# Fitting a nanobody to an AlpA family phage regulatory protein

A small protein with no obvious deep pocket poses an awkward chemical problem. A binder has to cover nonpolar patches while stripping water from nearby charges and backbone groups, which costs energy unless it offers them new partners. The site here, on an AlpA family phage regulatory protein from Pseudomonadota, mixes hydrophobic side chains with lysines, glutamates and exposed loop backbone.

Target sequence: MTTSADKNTFSPEEQFLRAWDVAKLLGISIPTVWRWAREGKLPKPVKISQRITVWKKTEIIPCVEALQAG

Starting nanobody (VHH): QVQLQESGGGLVQPGGSLRLSCAASGDTSRVYRYGWYRQAPGHQRELVAVKFSYGSTQYTESVKGRFTISRDNARKMVYLQMNSLKPEDTAVYYCNAATLSRYGGPVYVYDYWGQGTQVTVSS

Predicted complex (target, then binder):
Amino acid sequence: MTTSADKNTFSPEEQFLRAWDVAKLLGISIPTVWRWAREGKLPKPVKISQRITVWKKTEIIPCVEALQAG
Amino acid sequence: QVQLQESGGGLVQPGGSLRLSCAASGDTSRVYRYGWYRQAPGHQRELVAVKFSYGSTQYTESVKGRFTISRDNARKMVYLQMNSLKPEDTAVYYCNAATLSRYGGPVYVYDYWGQGTQVTVSS
């Protein structure tokens, strides 16, 4: 019996990526990371404090995998 | 290559509901994002809703709480449930699938589009 975990905003073991990490993983510039987030080309980031905005790794890795498949 | 075919458009009264469907075919293994966009006469095509392959969704502000994007991965279907329709929702709605590509240069988003289905909301 397996219940699919619904996507939750946070869990204790959630890993996060900063814009620099996303840029390196996708091979794009940091400004492009922010532009693509605004344009809906990347998942929306999560603001965890007033100055810290991050992406859930579980949402970014599928984008990286889609790129590497090509 | 990805092919997309929309269905479910039509004429509906204000306050009504409509469900759009999009059948995806071809090599969908590399699609990272599905979406719905719309274009009204005299306007540019605008994002309505997107769903990323891991499940997060985004909506343009004017449709939040009224429209829901969903996906049936096994059947390769993408849906847009539209409730509480308003005349300003009148447009041609396009299904979208996006892939990421690099071929000797910068990474870019490659978009595939369906032919569109007309939604008309009028009294």

Residues are numbered sequentially along each chain, not by an antibody scheme. All structures and binding outcomes here are computed, not measured. Each variant makes one swap in the working design, meaning the best design so far, and is compared with it.

## Side chains across the three CDRs

F52I is worth a look, because it is predicted to impair binding. The binder's Phe52, in CDR2, lies against the target's Lys41, Leu42 and Pro43. With isoleucine, the model cannot place the nanobody reliably, so there are no new contacts to inspect. Both residues are hydrophobic, but a flat ring probably covers this stretch of loop better than a shorter, branched chain. Phe52 stays.

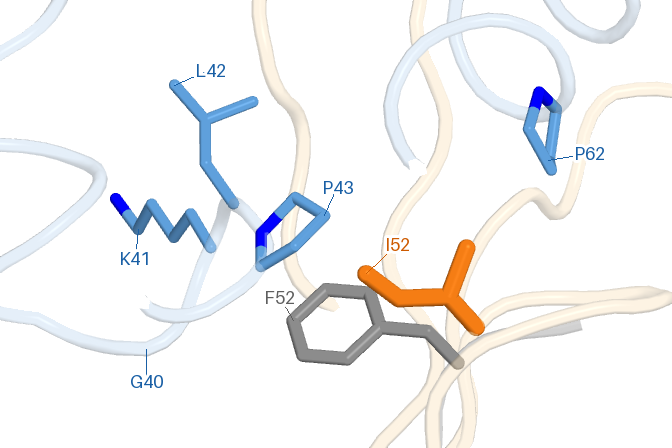
F52I near target Lys41, Leu42 and Pro43, with the old side chain in gray, the new one in orange and target residues in blue. Each close-up shows one of several predicted models, with close polar atoms joined by dashes; the text follows the consensus of the predictions, so the two can differ.

When R33Y is introduced into the working design, predicted binding declines. Arg33 in CDR1 hydrogen-bonds to the backbone of target Gly40 and rests against Lys41, while the tyrosine variant has no dependable binding geometry. Arginine's flexible chain and several donors suit a backbone carbonyl, and a rigid phenol may be unable to reach the same spot. Arg33 is kept.

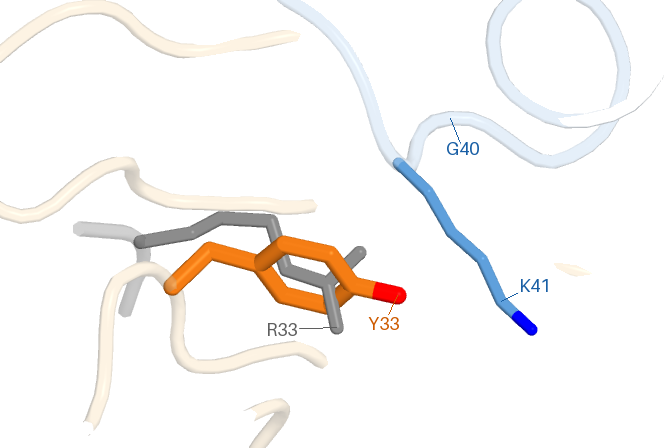
R33Y beside target Gly40 and Lys41.

The predicted affinity with L100W trails that of the working design. Leu100 in CDR3 nestles against the target's Trp36, Cys63 and Leu67, a thoroughly nonpolar cluster. Tryptophan leaves the model unsure how the proteins meet. The likely trouble is that an indole is too bulky for a space that leucine already fits, so leucine remains.

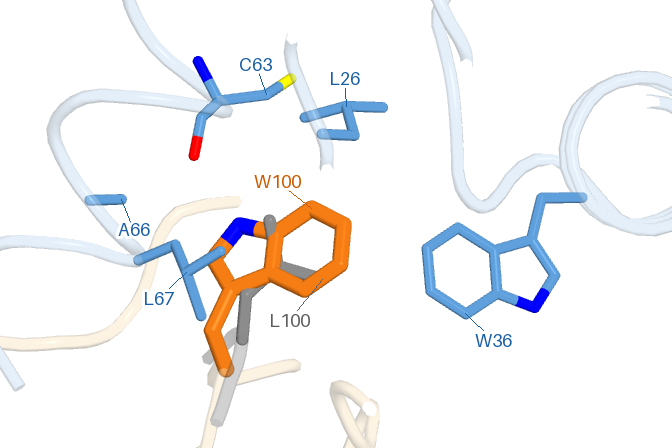
L100W among target Leu26, Trp36, Cys63, Ala66 and Leu67.

S101Y, next door in CDR3, is predicted to be favorable for binding. The serine only grazes target Leu67, whereas the tyrosine packs against Gln68. A broad ring can lie along a glutamine side chain while leaving its hydroxyl in water, so the gain plausibly comes from covering surface that serine cannot reach. Tyr101 joins the working design.

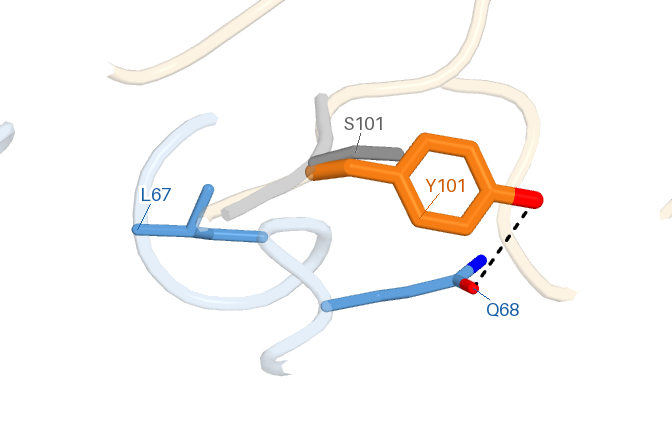
S101Y next to target Leu67 and Gln68.

## CDR2 and CDR1 opposite the target's loop and helix

Introduced into the binder, S56A gives a predicted affinity that is essentially conserved. Ser56 in CDR2 brushes target Pro43 and Glu59, and alanine retains only the faint contact with Glu59. The hydroxyl seems to contribute little, and with nothing gained, the working design keeps serine.

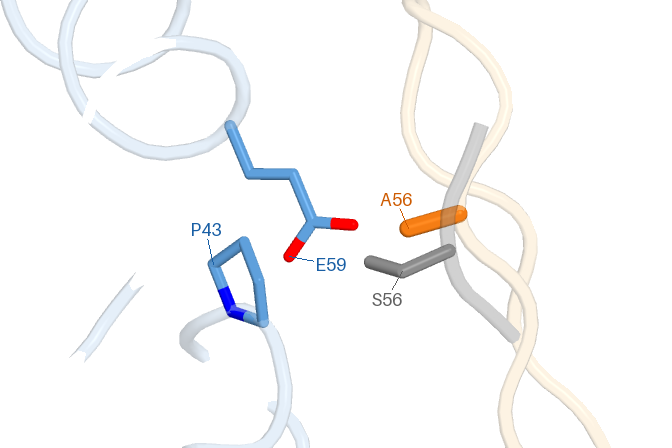
S56A near target Pro43 and Glu59.

Introducing Y54N is expected to lower binding. Tyr54 in CDR2 leans on target Pro62, a familiar pairing of an aromatic face with a proline ring. The asparagine variant yields no trustworthy arrangement of the complex. A short, polar amide presumably offers the proline too little nonpolar surface, and the swap is dropped.

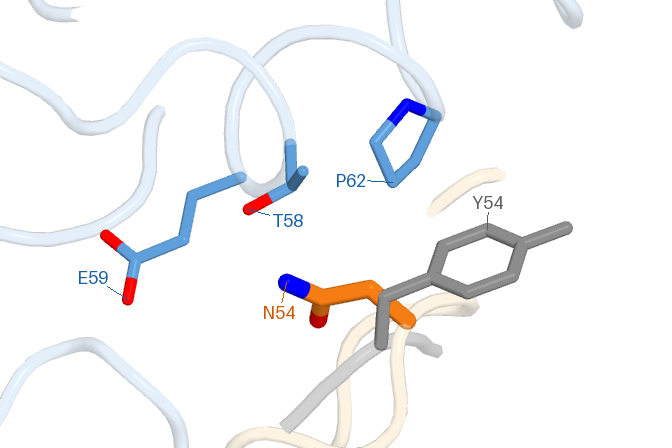
Y54N with target Thr58, Glu59 and Pro62.

Y32H deserves a look, because it is predicted to impair binding severely. Tyr32 in CDR1 does two jobs, hydrogen-bonding to the backbone of target Lys41 and packing against Lys41 and Cys63. With histidine, the model finds no convincing fit. Histidine is aromatic and can form hydrogen bonds, but it is shorter and more polar, so it probably cannot both span the gap and supply the packing. Tyr32 stays.

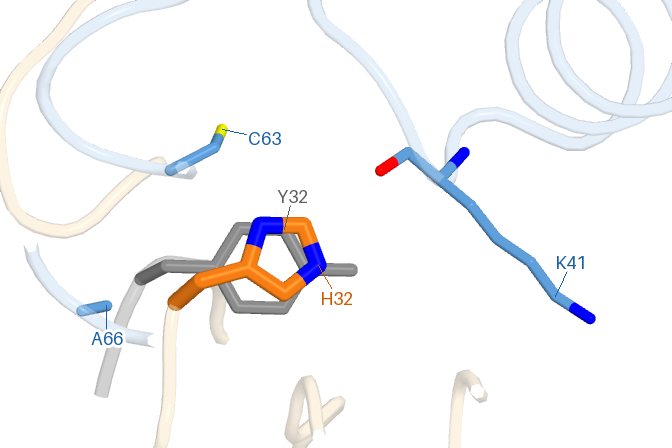
Y32H beside target Lys41, Cys63 and Ala66.

## CDR3 and the base of CDR2

When A98S enters the working design, predicted binding improves. Neither alanine nor serine at this position near the start of CDR3 makes lasting contact with the target. The one gain is elsewhere: the binder's Arg33 regains the packing against target Lys41 that it has in the starting model. The new hydroxyl might subtly reposition the loops, but the contacts do not establish a mechanism. Ser98 is carried forward alongside Tyr101.

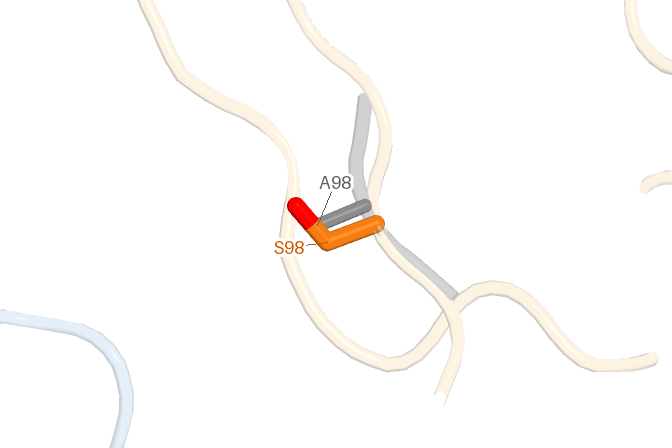
A98S, with no target residue close enough to be drawn.

The computed affinity with Y103L falls short of the working design's. At this stage, neither residue at this CDR3 position holds a consistent contact with the target. The variant even adds packing between the binder's Tyr54 and the target's Thr58, so the contacts leave the loss unexplained. Tyr103 is retained.

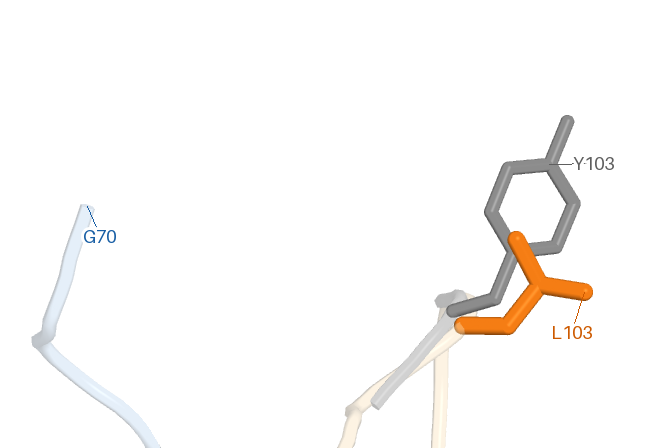
Y103L near target Gly70.

T99S is predicted to be neutral for binding. This CDR3 position has no persistent target contact before or after the swap. Serine keeps the hydroxyl and gives up a methyl group that the interface apparently does not use. The working design stays with Thr99.

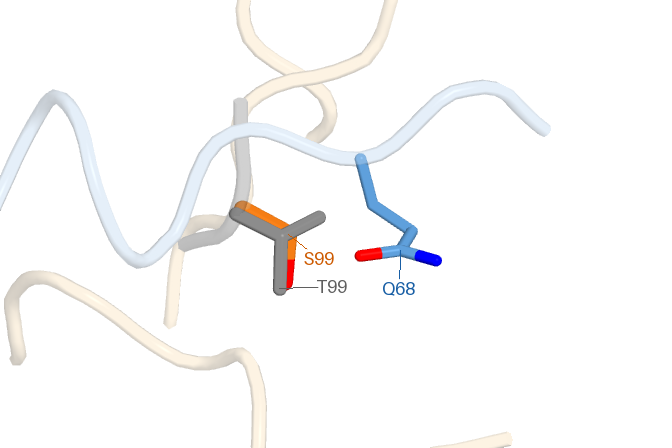
T99S in the vicinity of target Gln68.

Introduced into the binder, V50I gives a modelled affinity that is compromised. Val50 in CDR2 just reaches target Gly40, and the longer isoleucine packs against it. That looks like a gain, but a closer contact is not always a better one. The extra carbon may crowd the target loop that the binder's Arg33 and Phe52 also engage. Val50 remains.

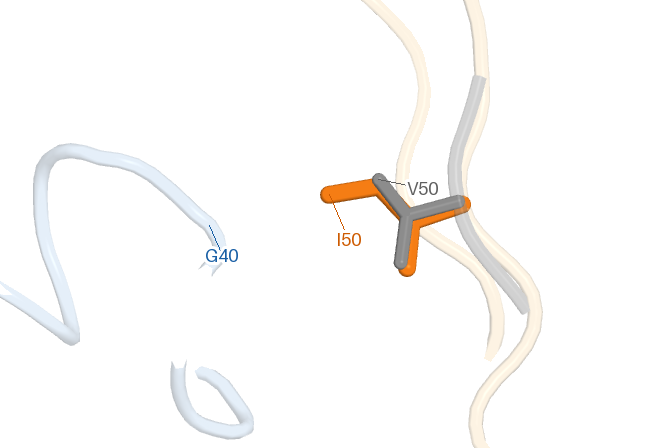
V50I facing target Gly40.

Introducing V107T is expected to raise binding. Val107 in CDR3 packs against target Ile28 and Leu67. Threonine gives up the Ile28 contact but keeps Leu67, hydrogen-bonds to the backbone of Leu26, and makes a main-chain hydrogen bond with Gly27.

The two side chains are nearly the same shape, with a hydroxyl replacing one methyl. That seems to suit a spot where nonpolar surface borders exposed backbone, since the remaining methyl can pack while the hydroxyl finds a polar partner. Thr107 joins Ser98 and Tyr101 in the working design.

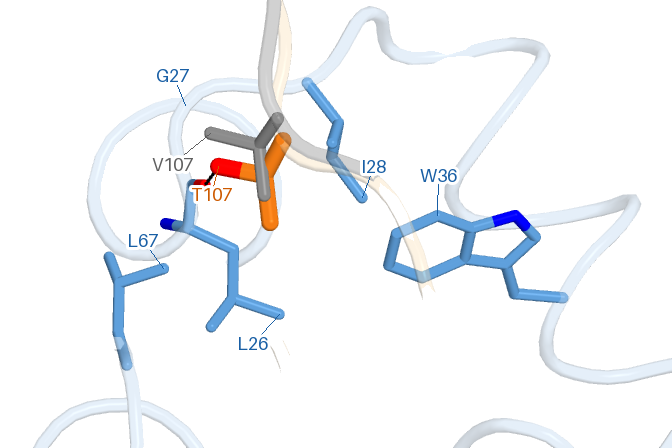
V107T among target Leu26, Gly27, Ile28, Trp36 and Leu67.

## The CDR2 flank, the nonpolar cluster and CDR1

S56D is worth a look, because it is predicted to leave binding about where it is. In the current working design, Ser56 makes only glancing contact with target Glu59. Aspartate packs against Pro43 and hydrogen-bonds to the backbone of Lys44, but it also brings a negative charge close to Glu59. The benefits and the repulsion may cancel, or this position may simply matter little, as the alanine result suggests. Ser56 stays.

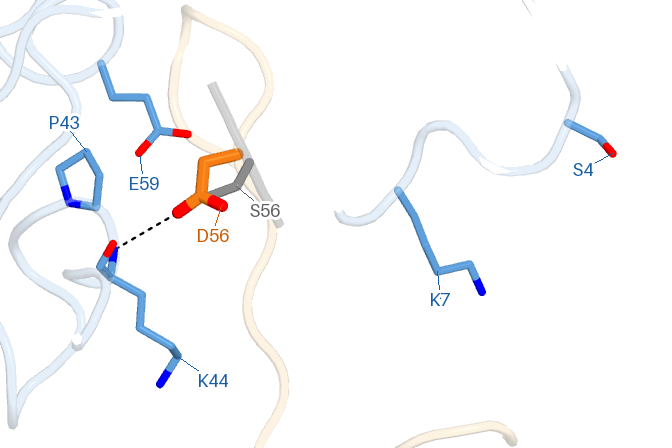
S56D near target Pro43, Lys44 and Glu59.

When Y59H is made in the working design, computed binding holds steady. Neither ring at this CDR2 position engages the target consistently. The same substitution is very costly in the model at binder position 32, which illustrates how much a swap depends on its surroundings. Histidine is not adopted.

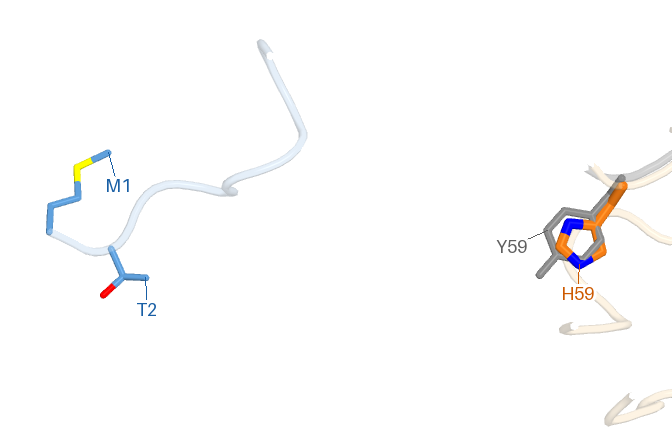
Y59H with target Met1 and Thr2.

The predicted affinity with L100Q trails far behind that of the working design. Leu100 still sits against target Trp36, Cys63 and Leu67, and by now its main chain also hydrogen-bonds to that of Gln68. With glutamine, the model cannot settle on a binding mode.

Glutamine is roughly leucine's size, but its amide would have to shed water in a largely nonpolar setting. Taken with the tryptophan result, this suggests that the cluster selects for both hydrophobicity and fit. Leu100 is kept.

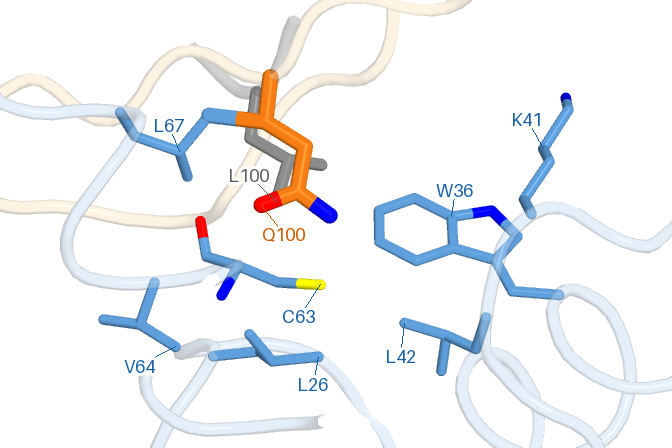
L100Q surrounded by target Leu26, Trp36, Leu42, Cys63 and Leu67.

Y54M is neutral for binding in the prediction. Methionine packs against target Pro62 just as the binder's tyrosine does. Since asparagine fares worse here, the requirement appears to be a sizeable nonpolar surface, which need not be aromatic. Methionine brings no advantage, so Tyr54 remains.

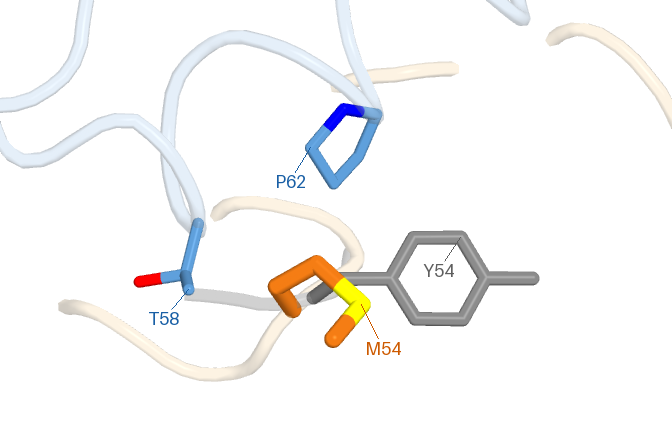
Y54M beside target Thr58 and Pro62.

Introduced into the binder, Y59Q gives an expected affinity that is about the same. Like tyrosine and histidine, glutamine forms no stable target contact from this part of CDR2. Even removing the ring makes little difference, which fits a position outside the main interface. Tyr59 is left in place.

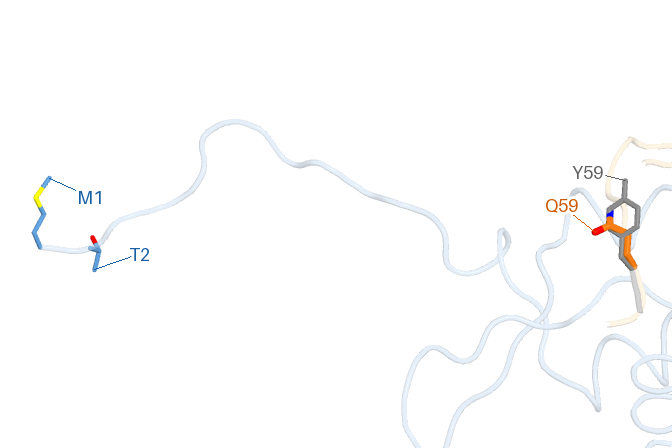
Y59Q with target Met1 and Thr2.

Introducing R30Y is predicted to leave binding intact. Arg30 in CDR1 packs against target Ala66 and Gln68 and hydrogen-bonds to the backbone of Leu67. Tyrosine keeps only the Gln68 packing. The contacts do not show why this costs so little, though an exposed hydrogen bond competes with water and may be worth little overall. Arg30 stays.

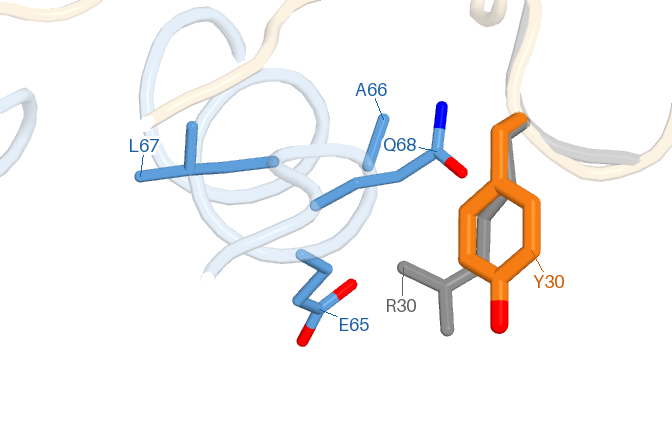
R30Y near target Glu65, Ala66, Leu67 and Gln68.

## The assembled interface

The best design overall is A98S/S101Y/V107T, with all three swaps in CDR3. Its predicted binding is far better than that of the starting nanobody, although the modelled interface is only moderately confident.

Final sequence: QVQLQESGGGLVQPGGSLRLSCAASGDTSRVYRYGWYRQAPGHQRELVAVKFSYGSTQYTESVKGRFTISRDNARKMVYLQMNSLKPEDTAVYYCNASTLYRYGGPTYVYDYWGQGTQVTVSS

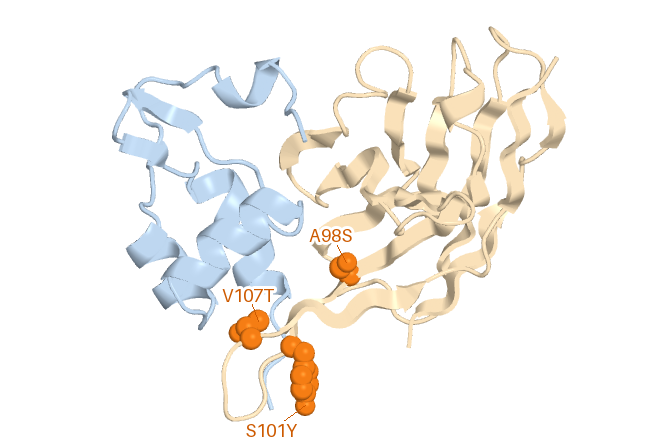
The whole final complex, with the target in pale blue, the binder in pale orange and the side chains that differ from the start as orange spheres.

## What this target wants from a binder

The predictions favor a medium-sized aliphatic side chain, the binder's Leu100, against the target's Trp36, Cys63 and Leu67. Along the target loop from Gly40 to Lys44, they favor Tyr32 for combined packing and backbone hydrogen bonding, Arg33 for reaching the Gly40 backbone, and the flat ring of Phe52. Target Pro62 is best met by a substantial nonpolar surface at binder position 54, either tyrosine or methionine. The binder's Gln58 and Val109 also contact the target, but no variant tests them.

Around that core, the model prefers tyrosine at binder position 101 to cover target Gln68, and threonine at 107 to pair with the backbone of target Leu26 and Gly27. It also prefers Ser98 and Tyr103, for reasons that remain unclear, though Tyr103 does pack against target Gly70 in the final complex. Binder positions 30, 56, 59 and 99 tolerate the swaps tried without a predicted gain.

The predictions argue against a bulky ring or a polar amide at binder position 100, shorter replacements for Tyr32 or Phe52, tyrosine in place of Arg33, a small polar residue at 54, and extra bulk at 50. Overall, they favor closely fitted nonpolar side chains, with polar groups placed where the target's backbone can accept them.